Designing a nanobody against a bacterial DUF493 domain-containing protein

Target, the DUF493 domain-containing protein: MSGKKEEYFEGLRKKLTEEGGFPKVYLYKFIVPSDNKSLALVESLFGDEAQVSIRTSKTGKYISVSAKEVMLSVDNIIKRYEDALNIEGCVAL

Starting nanobody, numbered sequentially rather than by an antibody scheme: QLQLVESGGGLVQAGGSLRLSCTASGSPDVMGWFRQGPGKEREFVASIEWSSGRTWYVDSVKGRFTISRDNAKNTLYLQMNSLKSEDTAVYYCAAYEGRSDFGTEHWGKGTRVTVSS

Modelled complex:
Amino acid sequence: MSGKKEEYFEGLRKKLTEEGGFPKVYLYKFIVPSDNKSLALVESLFGDEAQVSIRTSKTGKYISVSAKEVMLSVDNIIKRYEDALNIEGCVAL
Amino acid sequence: QLQLVESGGGLVQAGGSLRLSCTASGSPDVMGWFRQGPGKEREFVASIEWSSGRTWYVDSVKGRFTISRDNAKNTLYLQMNSLKSEDTAVYYCAAYEGRSDFGTEHWGKGTRVTVSS
């Protein structure tokens, strides 16, 4: 995988560890292509209690998925981002 | 090969209602509705996970559209209320078999919805 992704996760892990405060509500934002496969895969990332908002890009080409979920640890958050990056075409904030 | 057949499209006045149906030849893992308006790409409307009944909606249709399913008939529904001119589009039934990158996408041929003022 790209060295940029590894650097991003190292930075995110350090920031989340320093902030602490778990369990806490975390906000995810993912951008995926507007198709059936991408949507089904993103939907599978989140638990039943996640609060999800879905918006479509101006052209309809992409879907923005914003999700709030209670996270128990830094590792849980990093894992969620790792799973999201396994989705082709998915961009995480 | 999974087949999807939409029906229920038509002409309706703004503020009115329509119910779309989509009959599937099998039981996929996720089904949903996408739509393509004039001059736009196909965009997401709503989806339902077949086994659990969990639903997802694009924000612009929340409170107006309801997606549902009838497991016995392998049929997906979209109840569209309080229709607006911007809802005018060809509506496509969509399905996904699988929960990994190796699943299979399926699309219907679409049913046209026209909302007049």

All structures and outcomes here come from comparing computed predictions, not from measurements.

1. Binder Y96 rests against K37 and A40 on a target helix. Does Y96->D make a weaker binder? Yes, it is predicted to be weaker, and the starting design remains the baseline. The variant cannot be placed reliably on the target. A short, charged aspartate probably cannot replace the ring's packing.

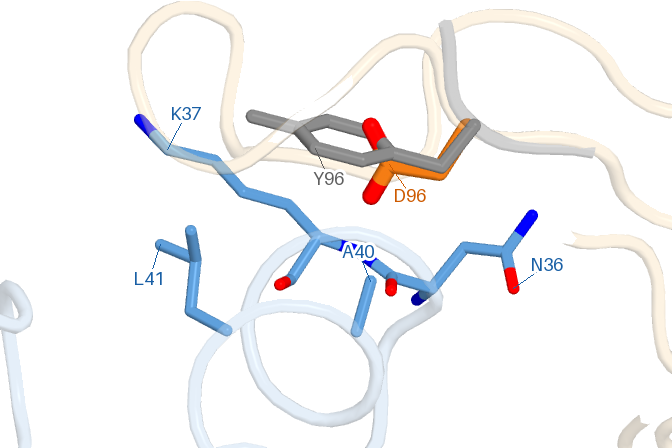
Y96->D laid onto the earlier pose, with the old side chain gray, the new one orange, and target N36, K37, A40 and L41 blue. The close-ups each come from a single predicted structure, whose polar contacts are dashed; the text follows the consensus of the predictions, so the two can differ.

2. Binder E49 has no steady contact with the target. Is the E49->N variant stronger or weaker than the baseline? Stronger, by prediction, so it becomes the baseline. N49 grazes target E43, and binder R54 gains a hydrogen bond to that residue's backbone, although binder S47 and A95 lose hydrogen bonds. Removing a negative charge near target E43 probably eases repulsion.

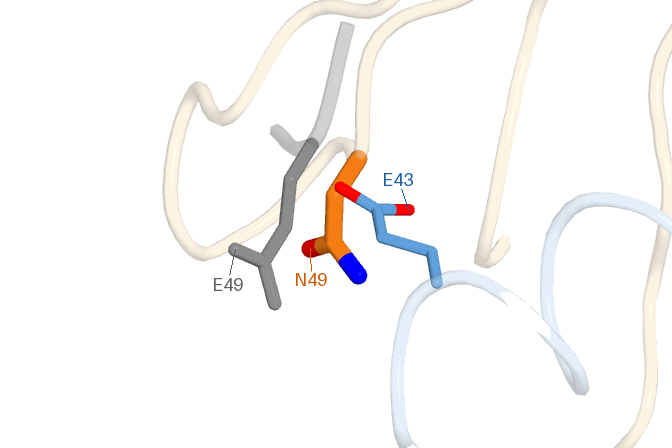
E49->N beside target E43.

3. Binder Y96 now lies against target N36, K37 and A40. What happens to binding with Y96->F? Predicted binding deteriorates sharply, so Y96 stays. No dependable pose emerges. Phenylalanine lacks only the hydroxyl, which suggests that this group matters, though the contacts do not show why.

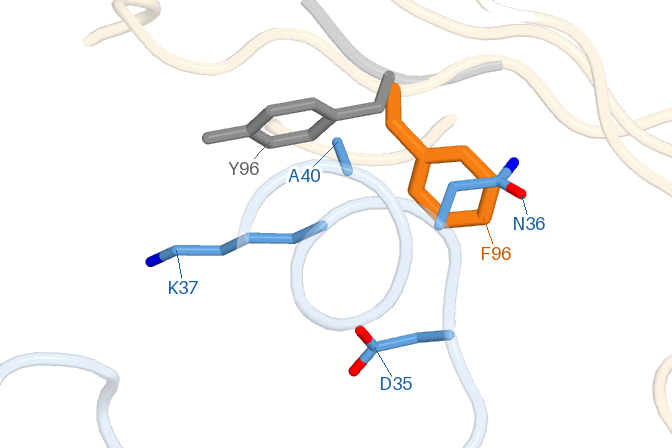
Y96->F laid onto the earlier pose, with target D35, N36, K37 and A40.

4. Binder A95 brushes target N36, while Y96 covers target N36, K37 and A40. Would A95->Y + Y96->E weaken the binder? Yes, it is predicted to be far weaker, and both edits are dropped. Its placement is uncertain. Crowding at 95, loss of the ring at 96, or both could be responsible.

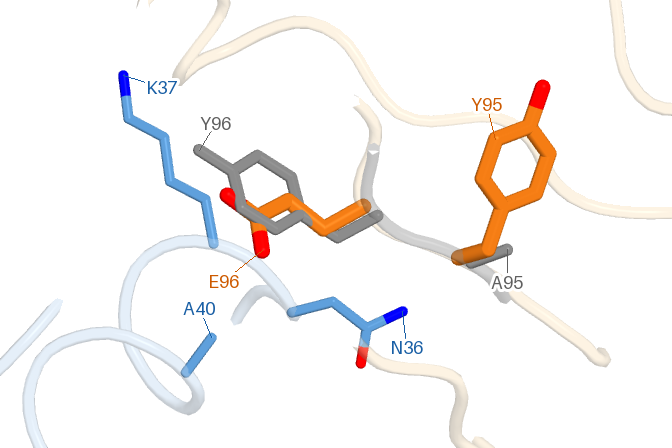
A95->Y + Y96->E laid onto the earlier pose, with target N36, K37 and A40.

5. Binder R54 forms a salt bridge with target E43 and hydrogen-bonds to the target backbone at E43, F46 and G47. Is R54->H stronger or weaker than the baseline? Weaker in the prediction, so R54 stays. The variant has no reliable pose. Histidine, shorter and mostly neutral, probably cannot sustain this network at the helix's end.

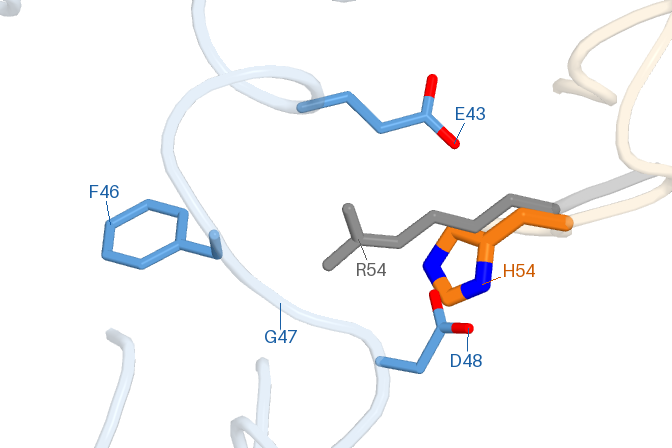
R54->H with target E43, F46, G47 and D48.

6. Binder W56 nestles among target L39, V42, E43, F46, V52, I54 and V65. Binder E105 hydrogen-bonds to the backbone of target N36 and K37. What happens with W56->Y + E105->D? Predicted binding deteriorates, and neither edit is kept. The pose is unresolved. Both side chains shrink and may lose reach, but this variant cannot separate their effects.

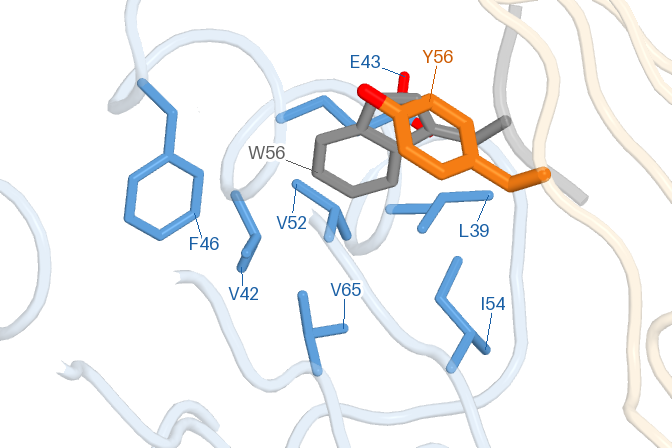
W56->Y with target L39, V42, E43, F46, V52, I54 and V65.

7. Binder N49 only grazes target E43. Does N49->Y make a weaker binder? Yes, much weaker by prediction, so N49 stays. No trustworthy pose is found. Tyrosine is neutral like asparagine, so its bulk is the likelier problem.

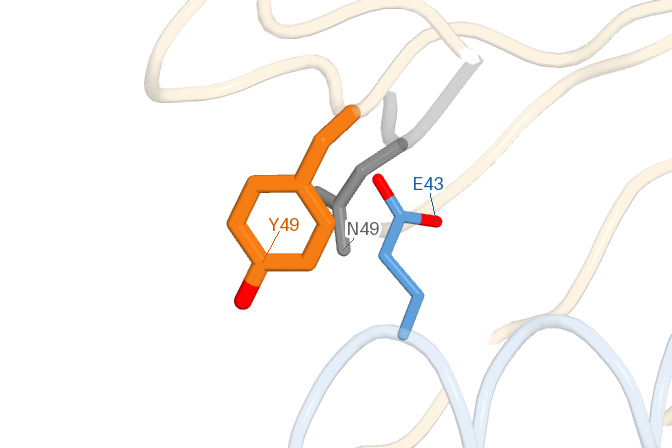
N49->Y beside target E43.

8. Binder G32 lies just within reach of target N36. Is G32->E stronger or weaker than the baseline? Far weaker, as modelled, and the edit is dropped. The variant cannot be positioned with confidence. Glutamate plausibly forces bulk and charge into a space that suits glycine.

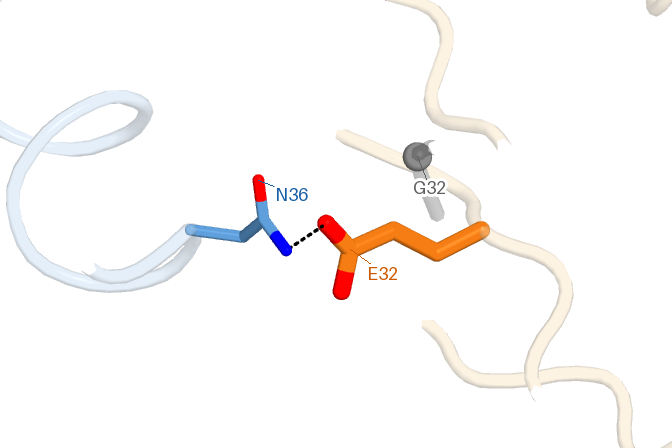
G32->E beside target N36.

9. Binder W56 occupies the largely hydrophobic patch between the target's helix and strands. What happens with W56->Y alone? Computed binding deteriorates, so W56 stays. The pose is again uncertain, and this edit is enough to do harm without E105->D. The smaller, more polar ring probably fills the patch less well.

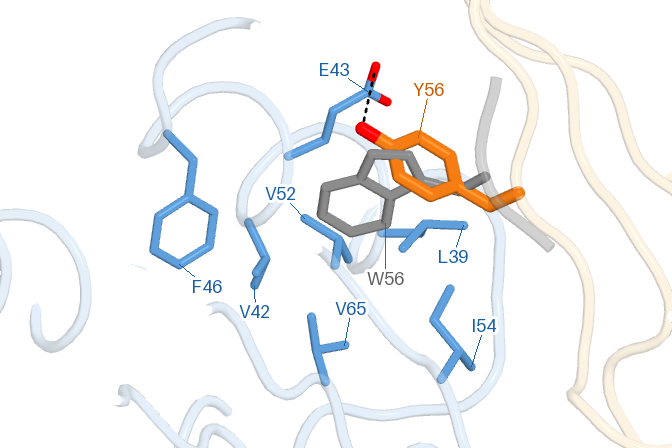
W56->Y among target L39, V42, E43, F46, V52, I54 and V65.

10. Binder A94 hydrogen-bonds through its backbone to target N36. Would A94->G weaken the binder? No, it is predicted to be far stronger, and it becomes the baseline. G94 itself only brushes N36, but binder N49 gains a hydrogen bond to target E43, the binder D101 backbone gains one to target K37, and binder E43 meets target G60. Removing the methyl group may let the wider interface settle.

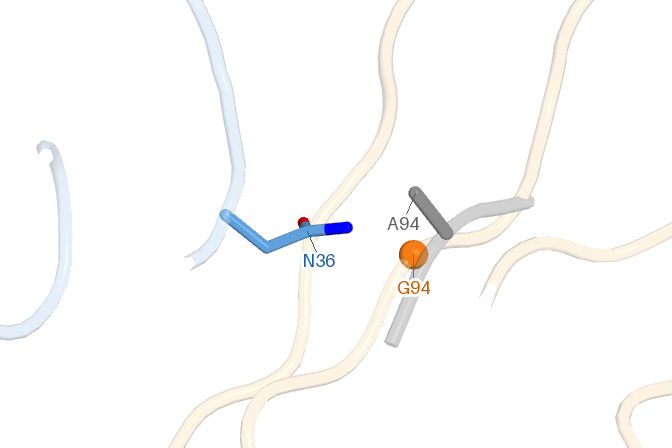
A94->G beside target N36.

11. Binder R54 now forms salt bridges with target E43 and D48 alongside its bonds to the target backbone, and binder D101 contacts target K37. Is R54->Y + D101->Y stronger or weaker than the baseline? Much weaker in the prediction, and neither edit is kept. Y54 touches target D48 and bonds to the backbone of target A50, while Y101 keeps K37 and adds target E88. Losing arginine's network is the likely cost, though neither edit is isolated.

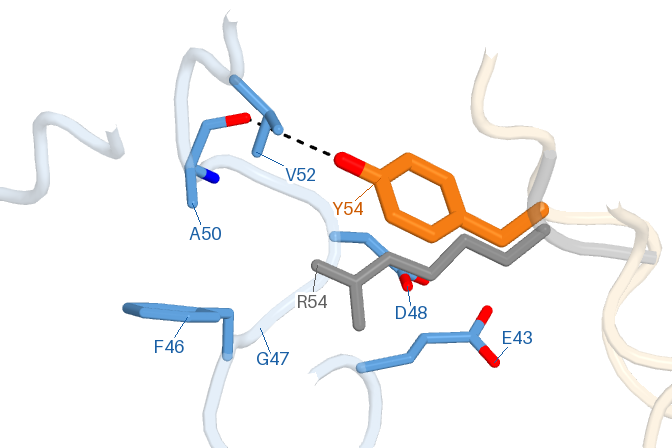
R54->Y with target E43, F46, G47, D48, A50 and V52.

12. Binder S47 lightly touches target L39. What happens with S47->T? Predicted binding stays about level, and the baseline is unchanged. T47 touches L39 just as lightly, while binder F44 loses target I63 and binder W56 loses L39. The extra methyl group appears to offer no net benefit.

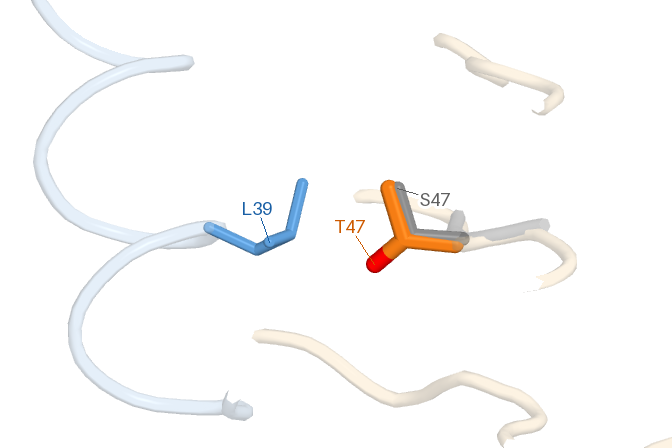
S47->T beside target L39.

13. Binder D29 makes no lasting target contact. Does D29->Y make a weaker binder? Not weaker, just about equivalent by prediction, so the baseline stands. Y29 rests on target A40, but that small contact seems insufficient by itself.

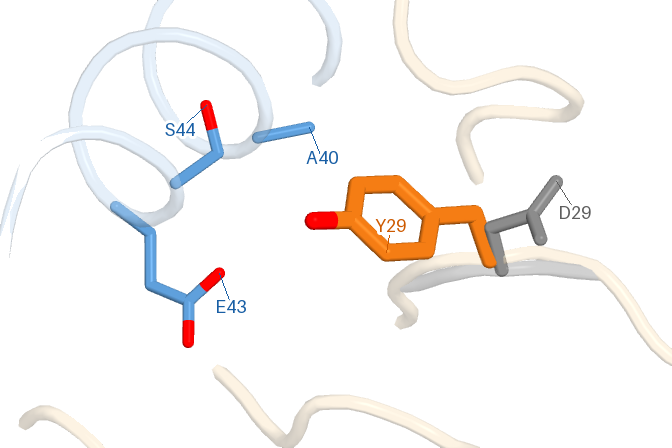
D29->Y with target A40, E43 and S44.

14. Binder V30 sits against target A40, while binder D29 has no steady partner. Is D29->Y + V30->L stronger or weaker than the baseline? Stronger, as modelled, and both edits carry forward. L30 spans target L39, A40 and E43, and Y29 touches A40 and hydrogen-bonds to target E43. Since D29->Y alone makes little difference, leucine's longer reach probably supplies the gain, either directly or by helping to position Y29.

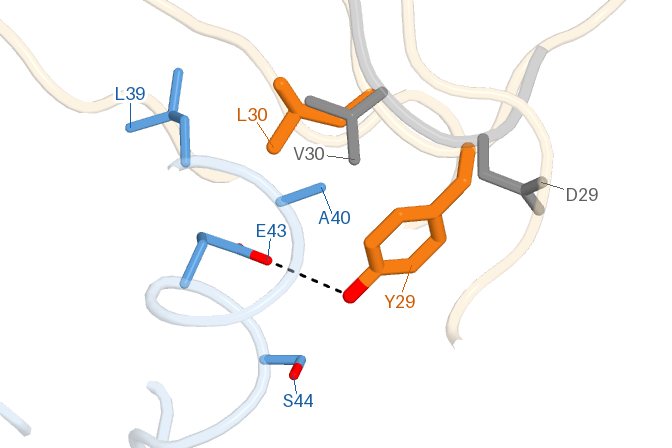
D29->Y + V30->L with target L39, A40, E43 and S44.

15. Binder Y29 hydrogen-bonds to target E43, and binder R54 holds target E43, F46, G47 and D48. What happens with Y29->F + R54->A? Predicted binding deteriorates, and both edits are dropped. F29 keeps its contact with target A40 but loses the hydrogen bond, and A54 scarcely reaches E43 and D48. Both edits strip polar contacts from the same acidic region, so either could contribute.

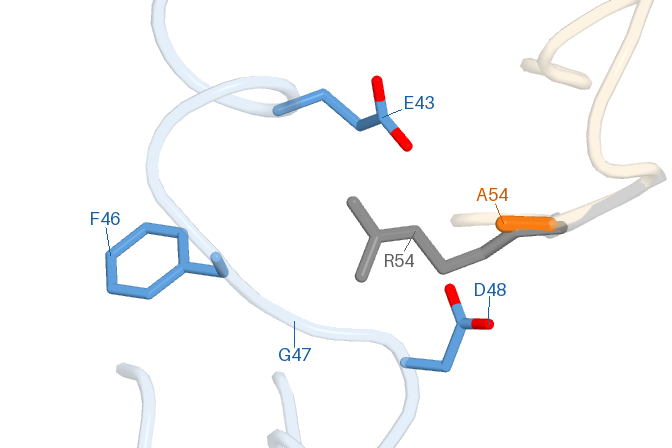
R54->A with target E43, F46, G47 and D48.

16. Binder E105 hydrogen-bonds to target N36, close to the like charge of target D35. Would E105->D weaken the binder? No, it is predicted to be roughly equivalent, and E105 stays. D105 bonds to the backbone of target K37 instead and remains near D35, while binder Y29 loses its hydrogen bond to target E43. Either acid seems able to find a partner here.

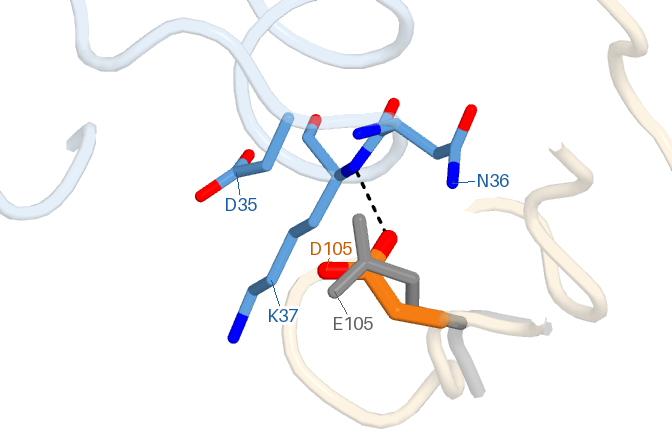
E105->D with target D35, N36 and K37.

17. Binder A95 makes a backbone hydrogen bond to target N36. Is A95->G stronger or weaker than the baseline? Neither, it is predicted to be about on par, and A95 stays. G95 only skims N36, while binder V58 regains contact with target I54. These small changes may offset each other.

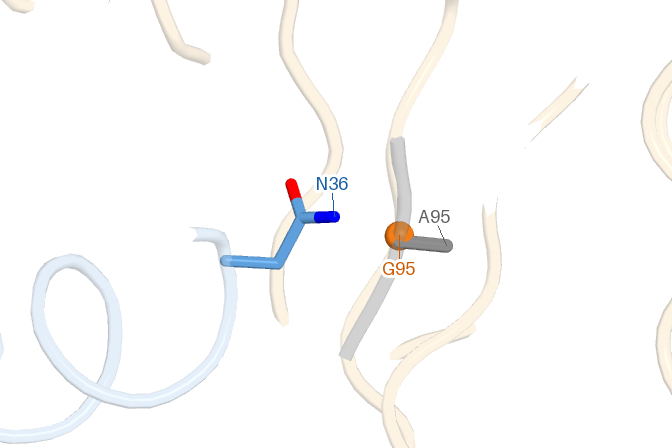
A95->G beside target N36.

The best design overall is variant 14, which carries D29->Y + V30->L + E49->N + A94->G. It is predicted to bind far better than the start, with a confidently modelled interface.

Final sequence: QLQLVESGGGLVQAGGSLRLSCTASGSPYLMGWFRQGPGKEREFVASINWSSGRTWYVDSVKGRFTISRDNAKNTLYLQMNSLKSEDTAVYYCGAYEGRSDFGTEHWGKGTRVTVSS

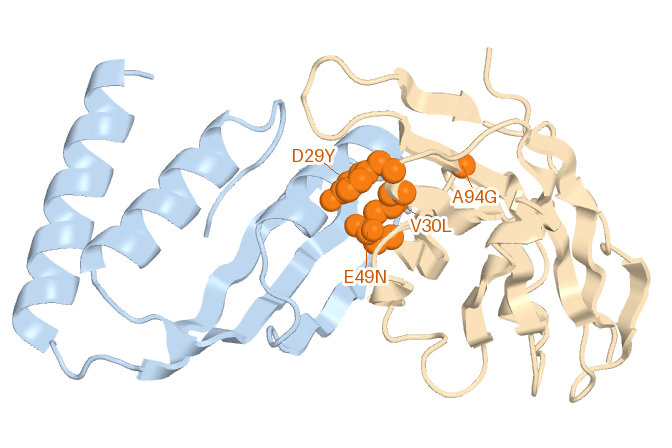
The final complex, with the target pale blue, the binder pale orange, and side chains that differ from the start as orange spheres.

The predictions favor a binder that covers the target's helix and the adjacent strands with large side chains: tryptophan at 56 in the hydrophobic patch, tyrosine at 96 against target N36, K37 and A40, and the Y29 and L30 pair along the helix. Near the target's acidic E43 and D48, they favor arginine at 54 and a small, neutral hydrogen-bonding residue such as asparagine at 49. Binder F44 against target L39, I54 and I63, and binder D59 along the target strand at S53 and I54, also carry the interface, though no variant tests them.

Around target N36, the predictions favor small binder residues: glycine at 32 and 94, and alanine or glycine at 95. Binder positions 47 and 105 tolerate the conservative swaps tried. The things to avoid are an acid or a bulky ring at 49, a large charged residue at 32, a smaller ring at 56, and replacing R54 or Y96.